# Designing a minibinder against phospholipase A2 VP7

A binder at this site had to cover exposed hydrophobic side chains while satisfying the polar backbone groups among them, which lose their hydrogen bonds to water on burial. The target was the acidic phospholipase A2 VP7 from Daboia palaestinae, and the binder was a 68-residue miniprotein. All structures and outcomes here were predicted computationally, and none was tested by experiment.

Target sequence: HLTQFGDMINKKTGTFGLLSYVYYGCYCGLGGKGKPQDATDRCCFVHDCCYGTVNGCDPKLSTYSYSFQNGDIVCGDDDPCLRAVCECDRVAAICFGENMNTYDTKYMLHSLFDCMEESEKC

Starting binder: NNKKIIGIKLYVKDETKILEFFLKDGDDESVLILEKYDDVVTPFYDSKEGKREISLFEAEDIFMDYLN

Structure prediction before any mutation:
């Protein structure tokens, strides 16, 4: 569920949550196109690709099982789809944390006109 | 709970890009607003008590309350 993803983001960045990534660059938020604009936007590109591989549950609305262990995110489902969604969210939250040093508000509410390059393939 | 996002609007006004989340909590309506000007994003909360500037942390807390 997106609220679970928001919790992961907060844990891994320490300060940000889901709102910091709902309209960022070309790929963070709603489905995207064009070339990822920075490292954070590339995290979102990969996350979008990851969601595209899941089948049998809703990646945004399905509730999965997870926990925090020693600052790491641990996915706990037996169901393959729920586990896959959890892993997508885990990887993205880690990626956001690793790239906070280059997060730039100039990419918040980014213009679609800056996303007109040929879309990168998953 | 009765908290819902009932609409989203993105538009430009006087070189400011504005994202509005229309919020409903029972009979109460409010708007969570992100305004971008000159690469700076400033959040606001607009309720019955008026529009006020808030922190990004407060904006995140409001957003998460209404996402469920």
């Amino acid at each position: 569920h997106l609220t679970q993803f928001g919790d992961m983001i907060n844990k891994k960045t320490g300060t940000f949550g889901l709102l910091s990534y709902v309209y960022y660059g070309c790929y963070c938020g709603l489905g995207g196109k064009g070339k990822p604009q920075d490292a954070t936007d590339r995290c979102c590109f990969v996350h979008d690709c990851c969601y595209g591989t899941v089948n049998g549950c809703d990646p945004k609305l399905s509730t999965y099982s997870y926990s925090f262990q020693n600052g790491d995110i641990v996915c706990g489902d037996d169901d393959p789809c729920l586990r896959a969604v959890c892993e997508c969210d885990r990887v993205a939250a880690i990626c956001f944390g690793e790239n906070m040093n280059t997060y730039d508000t100039k990419y918040m509410l980014h213009s679609l006109f800056d996303c007109m390059e040929e879309s990168e393939k998953c | 709970n009765n908290k819902k996002i009932i609409g989203i609007k993105l538009y430009v006004k006087d070189e400011t890009k504005i994202l509005e989340f229309f919020l409903k909590d029972g009979d109460d309506e409010s708007v969570l607003i992100l305004e971008k000007y000159d690469d700076v994003v400033t959040p606001f909360y607009d309720s019955k008590e008026g529009k006020r500037e808030i922190s990004l942390f407060e904006a995140e807390d409001i957003f998460m309350d209404y996402l469920n």

The starting design met the target with a sheet and a helix. The sheet faced target Leu19, Tyr23 and the stretch from Thr105 to Leu109, while the helix lay along the target's N-terminal helix and Gly17 to Val22. Every edit below was made in the binder, on the best design so far.

## Step 1: p.Leu19Trp + p.Lys36Tyr

With p.Leu19Trp + p.Lys36Tyr, predicted affinity fell sharply, and the starting design was kept. Binder Leu19, on strand 2, had rested against target Tyr23 and Leu109. Binder Lys36, on strand 3, had hydrogen-bonded to the backbone of target Lys106 and Met108. The variant could not be placed reliably, so its contacts were unknown. Crowding by the rings or loss of the lysine's bonds could have been responsible.

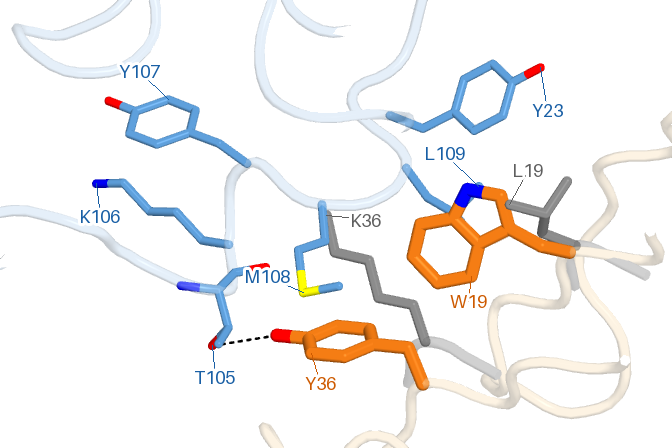
Binder edits p.Leu19Trp + p.Lys36Tyr near target Tyr23 and Thr105 to Leu109, with old side chains in gray, new ones in orange and target residues in blue. The close-ups each come from a single predicted structure, whose polar contacts are dashed; the text goes by what most predictions agree on, which may be fewer bonds.

## Step 2: p.Glu60Asp

The p.Glu60Asp variant was predicted to bind better and became the best design so far. On the binder helix, both acids touched target Gly17 and Leu19 and hydrogen-bonded to the backbone of target Leu18 and Leu19. Since the partners were unchanged, the shorter aspartate may have met those backbone NH groups with better geometry or less loss of flexibility.

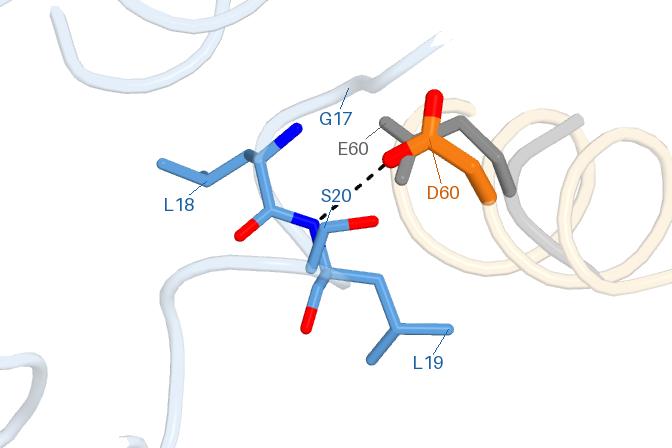
Binder edit p.Glu60Asp beside target Gly17, Leu18, Leu19 and Ser20.

## Step 3: p.Lys36Tyr + p.Leu67Val

Predicted affinity dropped steeply with p.Lys36Tyr + p.Leu67Val, and neither edit was retained. Binder Leu67, at the end of the helix, had touched target Thr3. As in step 1, no dependable complex emerged. The shared tyrosine cast suspicion on losing binder Lys36, whose amine suits backbone carbonyls, although valine's shorter reach and poor helix propensity could also have mattered.

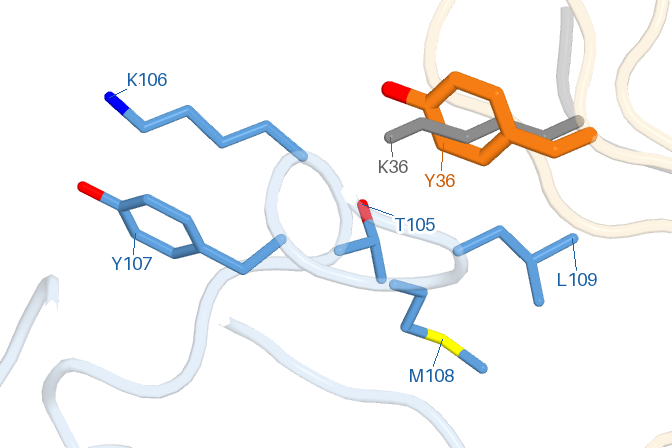
Binder edit p.Lys36Tyr beside target Thr105 to Leu109.

## Step 4: p.Leu32Phe + p.Val41His

The pair p.Leu32Phe + p.Val41His was predicted to bind much worse and was discarded. Binder Leu32, on strand 3, had only grazed target Leu19, while binder Val41, on strand 4, had leaned on target Met108. The variant's position on the target was uncertain. Either ring might have been too bulky, and histidine is also a more polar partner for methionine.

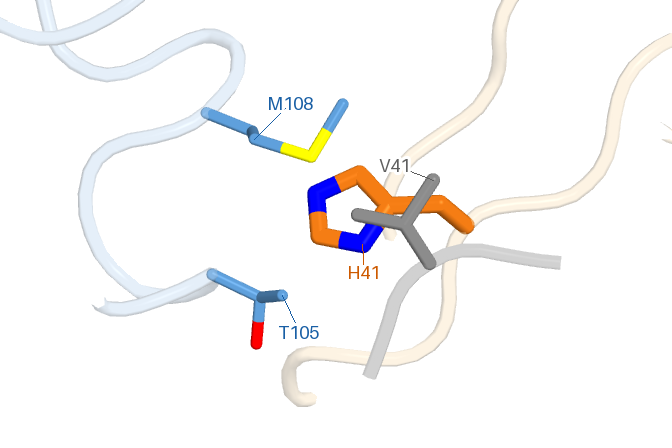
Binder edit p.Val41His near target Thr105 and Met108.

## Step 5: p.Leu34Trp + p.Asp60Glu

A large fall in predicted affinity followed p.Leu34Trp + p.Asp60Glu, so the step 2 design stayed. On strand 3, tryptophan kept the leucine's contact with target Leu19 and added Met108 and Leu109, while binder Leu10 reached target Tyr23. Glu60 kept its backbone hydrogen bonds but no longer nestled against target Leu19. Undoing step 2 probably cost something, and the indole may have wedged the surfaces apart despite its extra contacts.

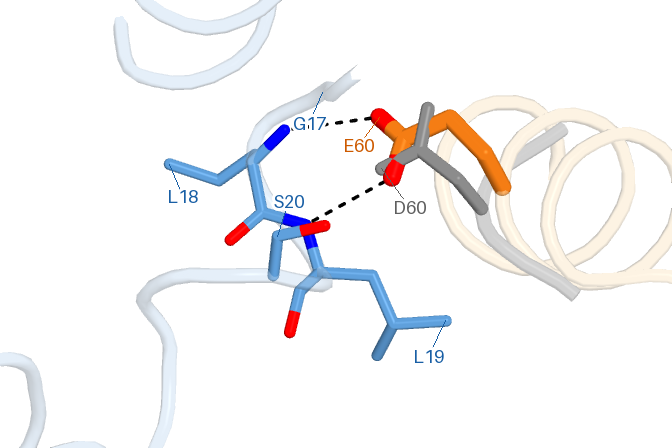
Binder edit p.Asp60Glu beside target Gly17 to Ser20.

## Step 6: p.Ile8Tyr + p.Lys36Leu

With p.Ile8Tyr + p.Lys36Leu, the binder was predicted to bind far worse, and both edits were dropped. Leu36 still touched target Met108 and Leu109, but its side chain could not donate the lysine's hydrogen bonds. On strand 1, Tyr8 exchanged a faint contact with target Tyr23 for one with target Leu30, and binder Phe21 shifted from target Leu19 to Val22. Unsatisfied target carbonyls would fit all three replacements of Lys36, though none was tested alone.

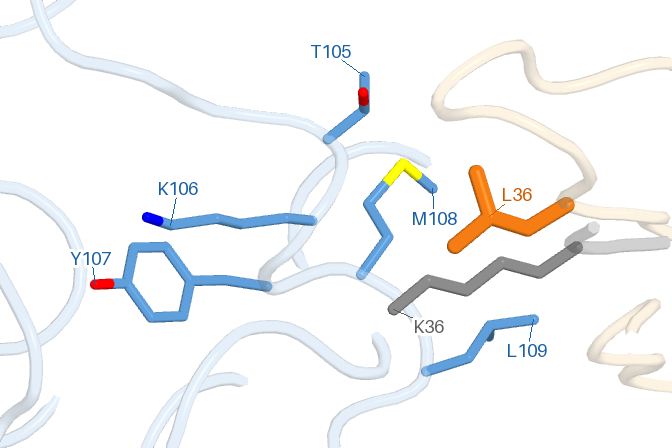
Binder edit p.Lys36Leu beside target Thr105 to Leu109.

## Step 7: p.Lys17Asp + p.Asp60Asn

Predicted affinity rose with p.Lys17Asp + p.Asp60Asn, and both edits were carried forward. On strand 2, Asp17 stayed against target Leu109 but gave up the lysine's hydrogen bond to its backbone, and binder Leu10 gained contact with that same leucine. Asn60 preserved the aspartate's contacts, suggesting that this position did not need a charge. Neither edit could be credited separately.

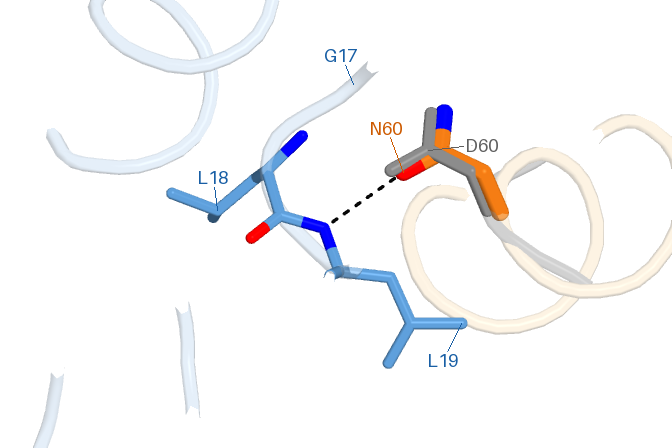
Binder edit p.Asp60Asn beside target Gly17, Leu18 and Leu19.

## Step 8: p.Met64Arg

The p.Met64Arg edit left predicted affinity about level and was not adopted. On the binder helix, methionine had covered target Thr3, Gly6 and Leu18, whereas arginine formed a salt bridge with target Asp7. Binder Asn60 lost its hydrogen bond to target Leu18, while new contacts appeared with target Phe16 and Thr105. The gains and losses seemed to cancel.

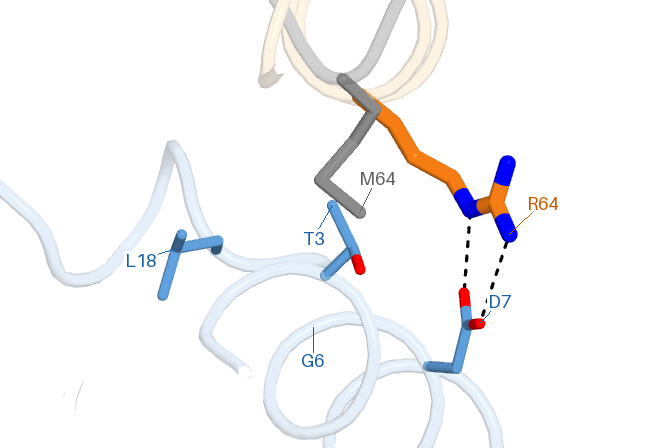
Binder edit p.Met64Arg among target Thr3, Gly6, Asp7 and Leu18.

## Step 9: p.Ile8Val + p.Leu19Asn

Combining p.Ile8Val + p.Leu19Asn lowered predicted affinity greatly, so the step 7 design stood. Val8 settled against target Tyr23, but Asn19 lost the leucine's hold on target Tyr23 and Leu109. Binder Asp17 and Phe21 also came away from target Leu109 and Leu19, respectively. A small polar amide was probably a poor match for this hydrophobic patch.

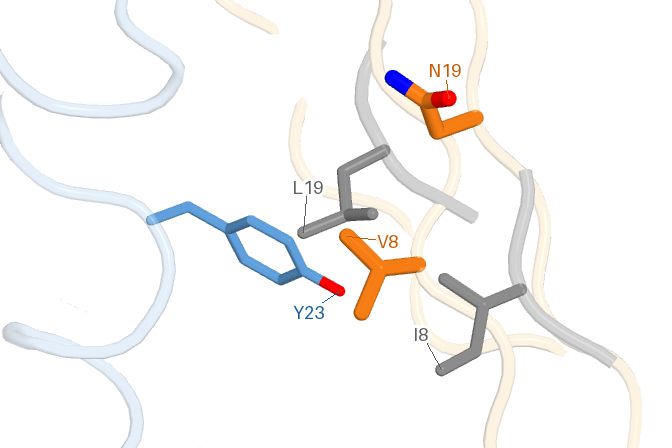
Binder edits p.Ile8Val + p.Leu19Asn near target Tyr23, with the old binder superimposed on the new pose.

## Step 10: p.Leu10Arg

The p.Leu10Arg variant was predicted to bind about as well, and leucine was retained. From strand 1, arginine kept the contact with target Leu109, added Tyr23 and hydrogen-bonded to the backbone of target Leu109 and His110. The cost of desolvating and ordering a long, charged side chain may have offset these additions.

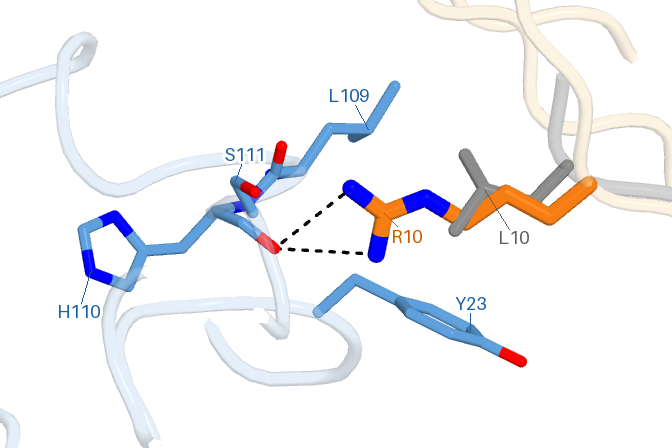
Binder edit p.Leu10Arg near target Tyr23, Leu109, His110 and Ser111.

## Step 11: p.Phe63Glu

On its own, p.Phe63Glu caused a steep fall in predicted affinity and was rejected. From the binder helix, the phenyl ring had covered target Leu18, Leu19 and Val22, whereas glutamate made no lasting contact. Binder Asn60 lost its contact with target Gly17 and its hydrogen bond to Leu18, and new contacts elsewhere did not compensate. The ring appeared to be a hydrophobic anchor that also held its neighbors in place.

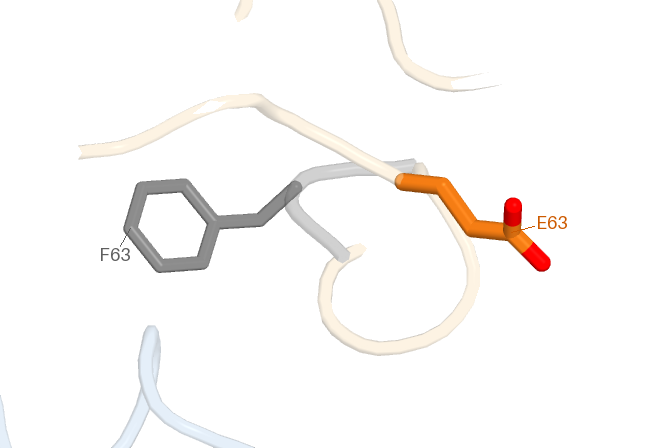
Binder edit p.Phe63Glu, with the old binder superimposed on the new pose and no target residue near enough to draw.

## Step 12: p.Leu32Ala + p.Asp39Glu

The design carrying p.Leu32Ala + p.Asp39Glu was predicted to bind much worse and was set aside. In a binder loop, Glu39 touched target Lys106 and hydrogen-bonded through its own backbone to target Thr105, just as aspartate had. Ala32 lost only a marginal contact with target Leu19. These contacts did not explain so large a loss.

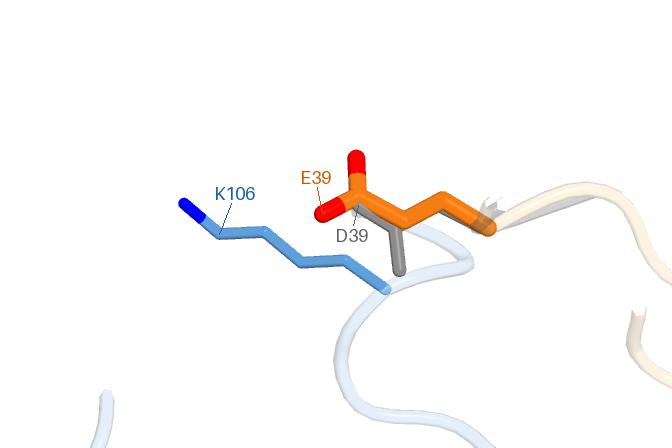
Binder edit p.Asp39Glu beside target Lys106.

## Step 13: p.Leu34Met

Predicted affinity hardly moved with p.Leu34Met, which was not kept. Both side chains lay against target Leu19 and Leu109. Methionine is hydrophobic, flexible and close to leucine in size, so it plausibly fitted a space that the tryptophan of step 5 may have overfilled.

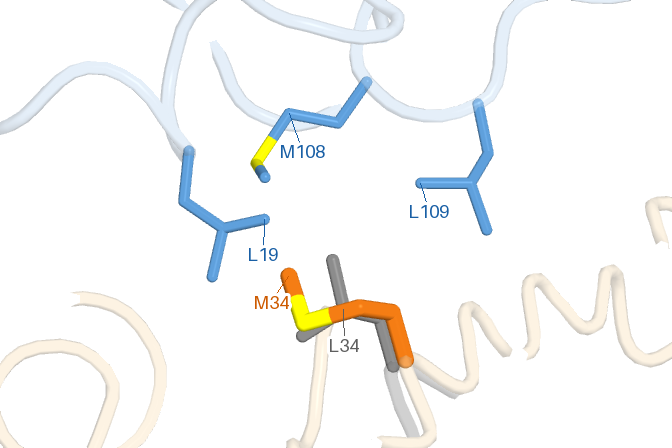
Binder edit p.Leu34Met among target Leu19, Met108 and Leu109.

## Step 14: p.Pro43Tyr + p.Asn60Asp

With p.Pro43Tyr + p.Asn60Asp, the binder was predicted to bind better, and this became the best design so far. On strand 4, proline had made no persistent target contact, whereas tyrosine reached target Leu19. Asp60 kept the asparagine's contacts, and binder Leu56 picked up target Phe16. Fuller burial of target Leu19 was a plausible cause, but the restored charge or the removal of proline from a strand could also have helped.

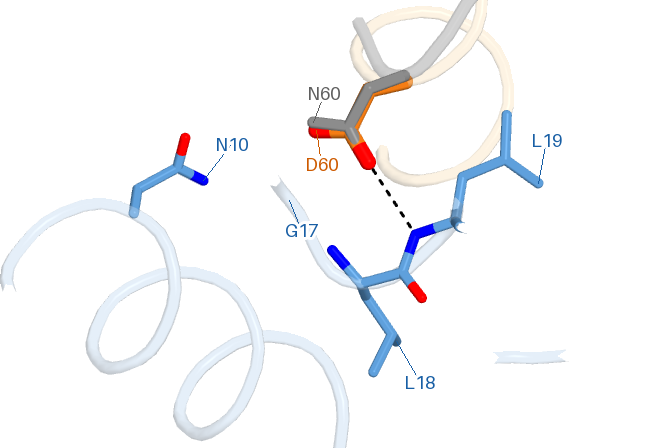
Binder edit p.Asn60Asp near target Asn10, Gly17, Leu18 and Leu19.

## Step 15: p.Leu19Lys + p.Leu32Ile

Predicted affinity fell a long way with p.Leu19Lys + p.Leu32Ile, leaving the step 14 design in place. Lys19 still lay against target Tyr23 and Leu109, but brought a charge to that nonpolar patch. Ile32 lost the light touch on target Leu19, and binder Asp17, Leu67 and Asn68 lost contacts too. The result fitted a preference for leucine at binder position 19, with the second edit again clouding the inference.

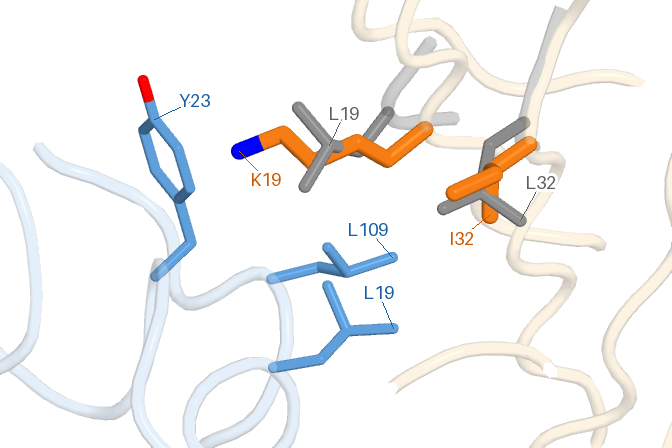
Binder edits p.Leu19Lys + p.Leu32Ile near target Leu19, Tyr23 and Leu109.

## Step 16: p.Phe57His

The p.Phe57His edit made little difference to predicted affinity and was not carried forward. On the binder helix, phenylalanine had touched target Thr15, while histidine found no regular partner. That contact seemed to contribute little, unlike those of binder Phe63.

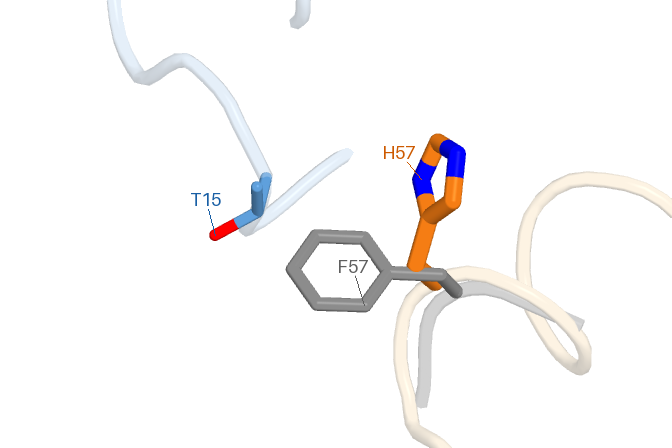
Binder edit p.Phe57His near target Thr15.

## Step 17: p.Leu32Ile + p.Met64Asp

The combination p.Leu32Ile + p.Met64Asp was predicted to bind worse and was dropped. Ile32 again missed target Leu19, and Asp64 only brushed target Thr3 and Leu18. Binder Asp60 moved one backbone hydrogen bond from target Leu18 to Gly17, and binder Asn68 lost its bond to target His1. Unlike arginine, aspartate could not replace the methionine's packing with a salt bridge to target Asp7, and may have been repelled by it.

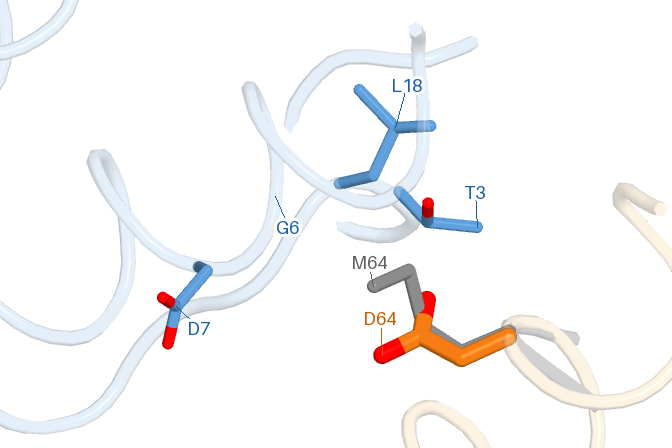
Binder edit p.Met64Asp among target Thr3, Gly6, Asp7 and Leu18.

## The final design

The overall best design came from step 14 and differed from the start by p.Lys17Asp + p.Pro43Tyr + p.Glu60Asp. It was predicted to bind far better than the starting binder, and its interface was modelled with confidence.

Final binder: NNKKIIGIKLYVKDETDILEFFLKDGDDESVLILEKYDDVVTYFYDSKEGKREISLFEADDIFMDYLN

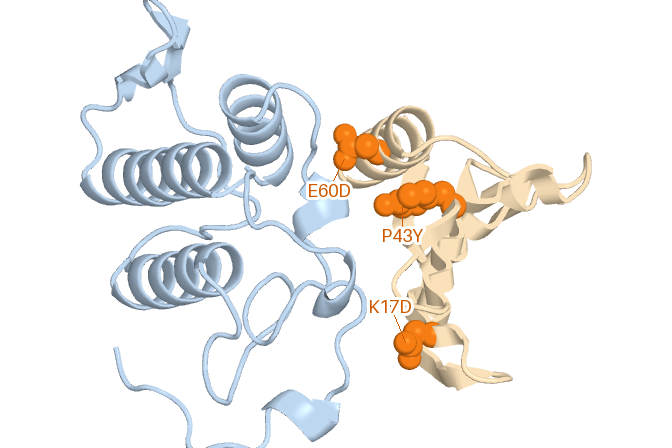
The whole final complex, with the target in pale blue, the binder in pale orange and side chains that differ from the start as orange spheres.

## What this target wanted from a binder

The predictions favored hydrophobic cover for target Leu18, Leu19 and Val22. Binder Phe63 had the clearest support, and Phe21, Tyr43 and a medium-sized nonpolar residue at position 34 helped surround target Leu19. Binder Leu19 covered target Tyr23 and Leu109, and Val41 met target Met108.

They also favored polar partners for exposed target backbone: a short aspartate or asparagine at binder position 60 for target Leu18 and Leu19, and lysine at position 36 for target Lys106 and Met108. Binder positions 10, 57 and 64 tolerated arginine, histidine and arginine, respectively, without predicted gain.

The predictions argued against an acid at binder position 63. On the weaker evidence of paired edits, they also disfavored polar or bulky residues at 19, tryptophan at 34, histidine at 41, aspartate at 64, and replacing Leu32 or Lys36. Extra contacts alone did not reliably raise predicted affinity.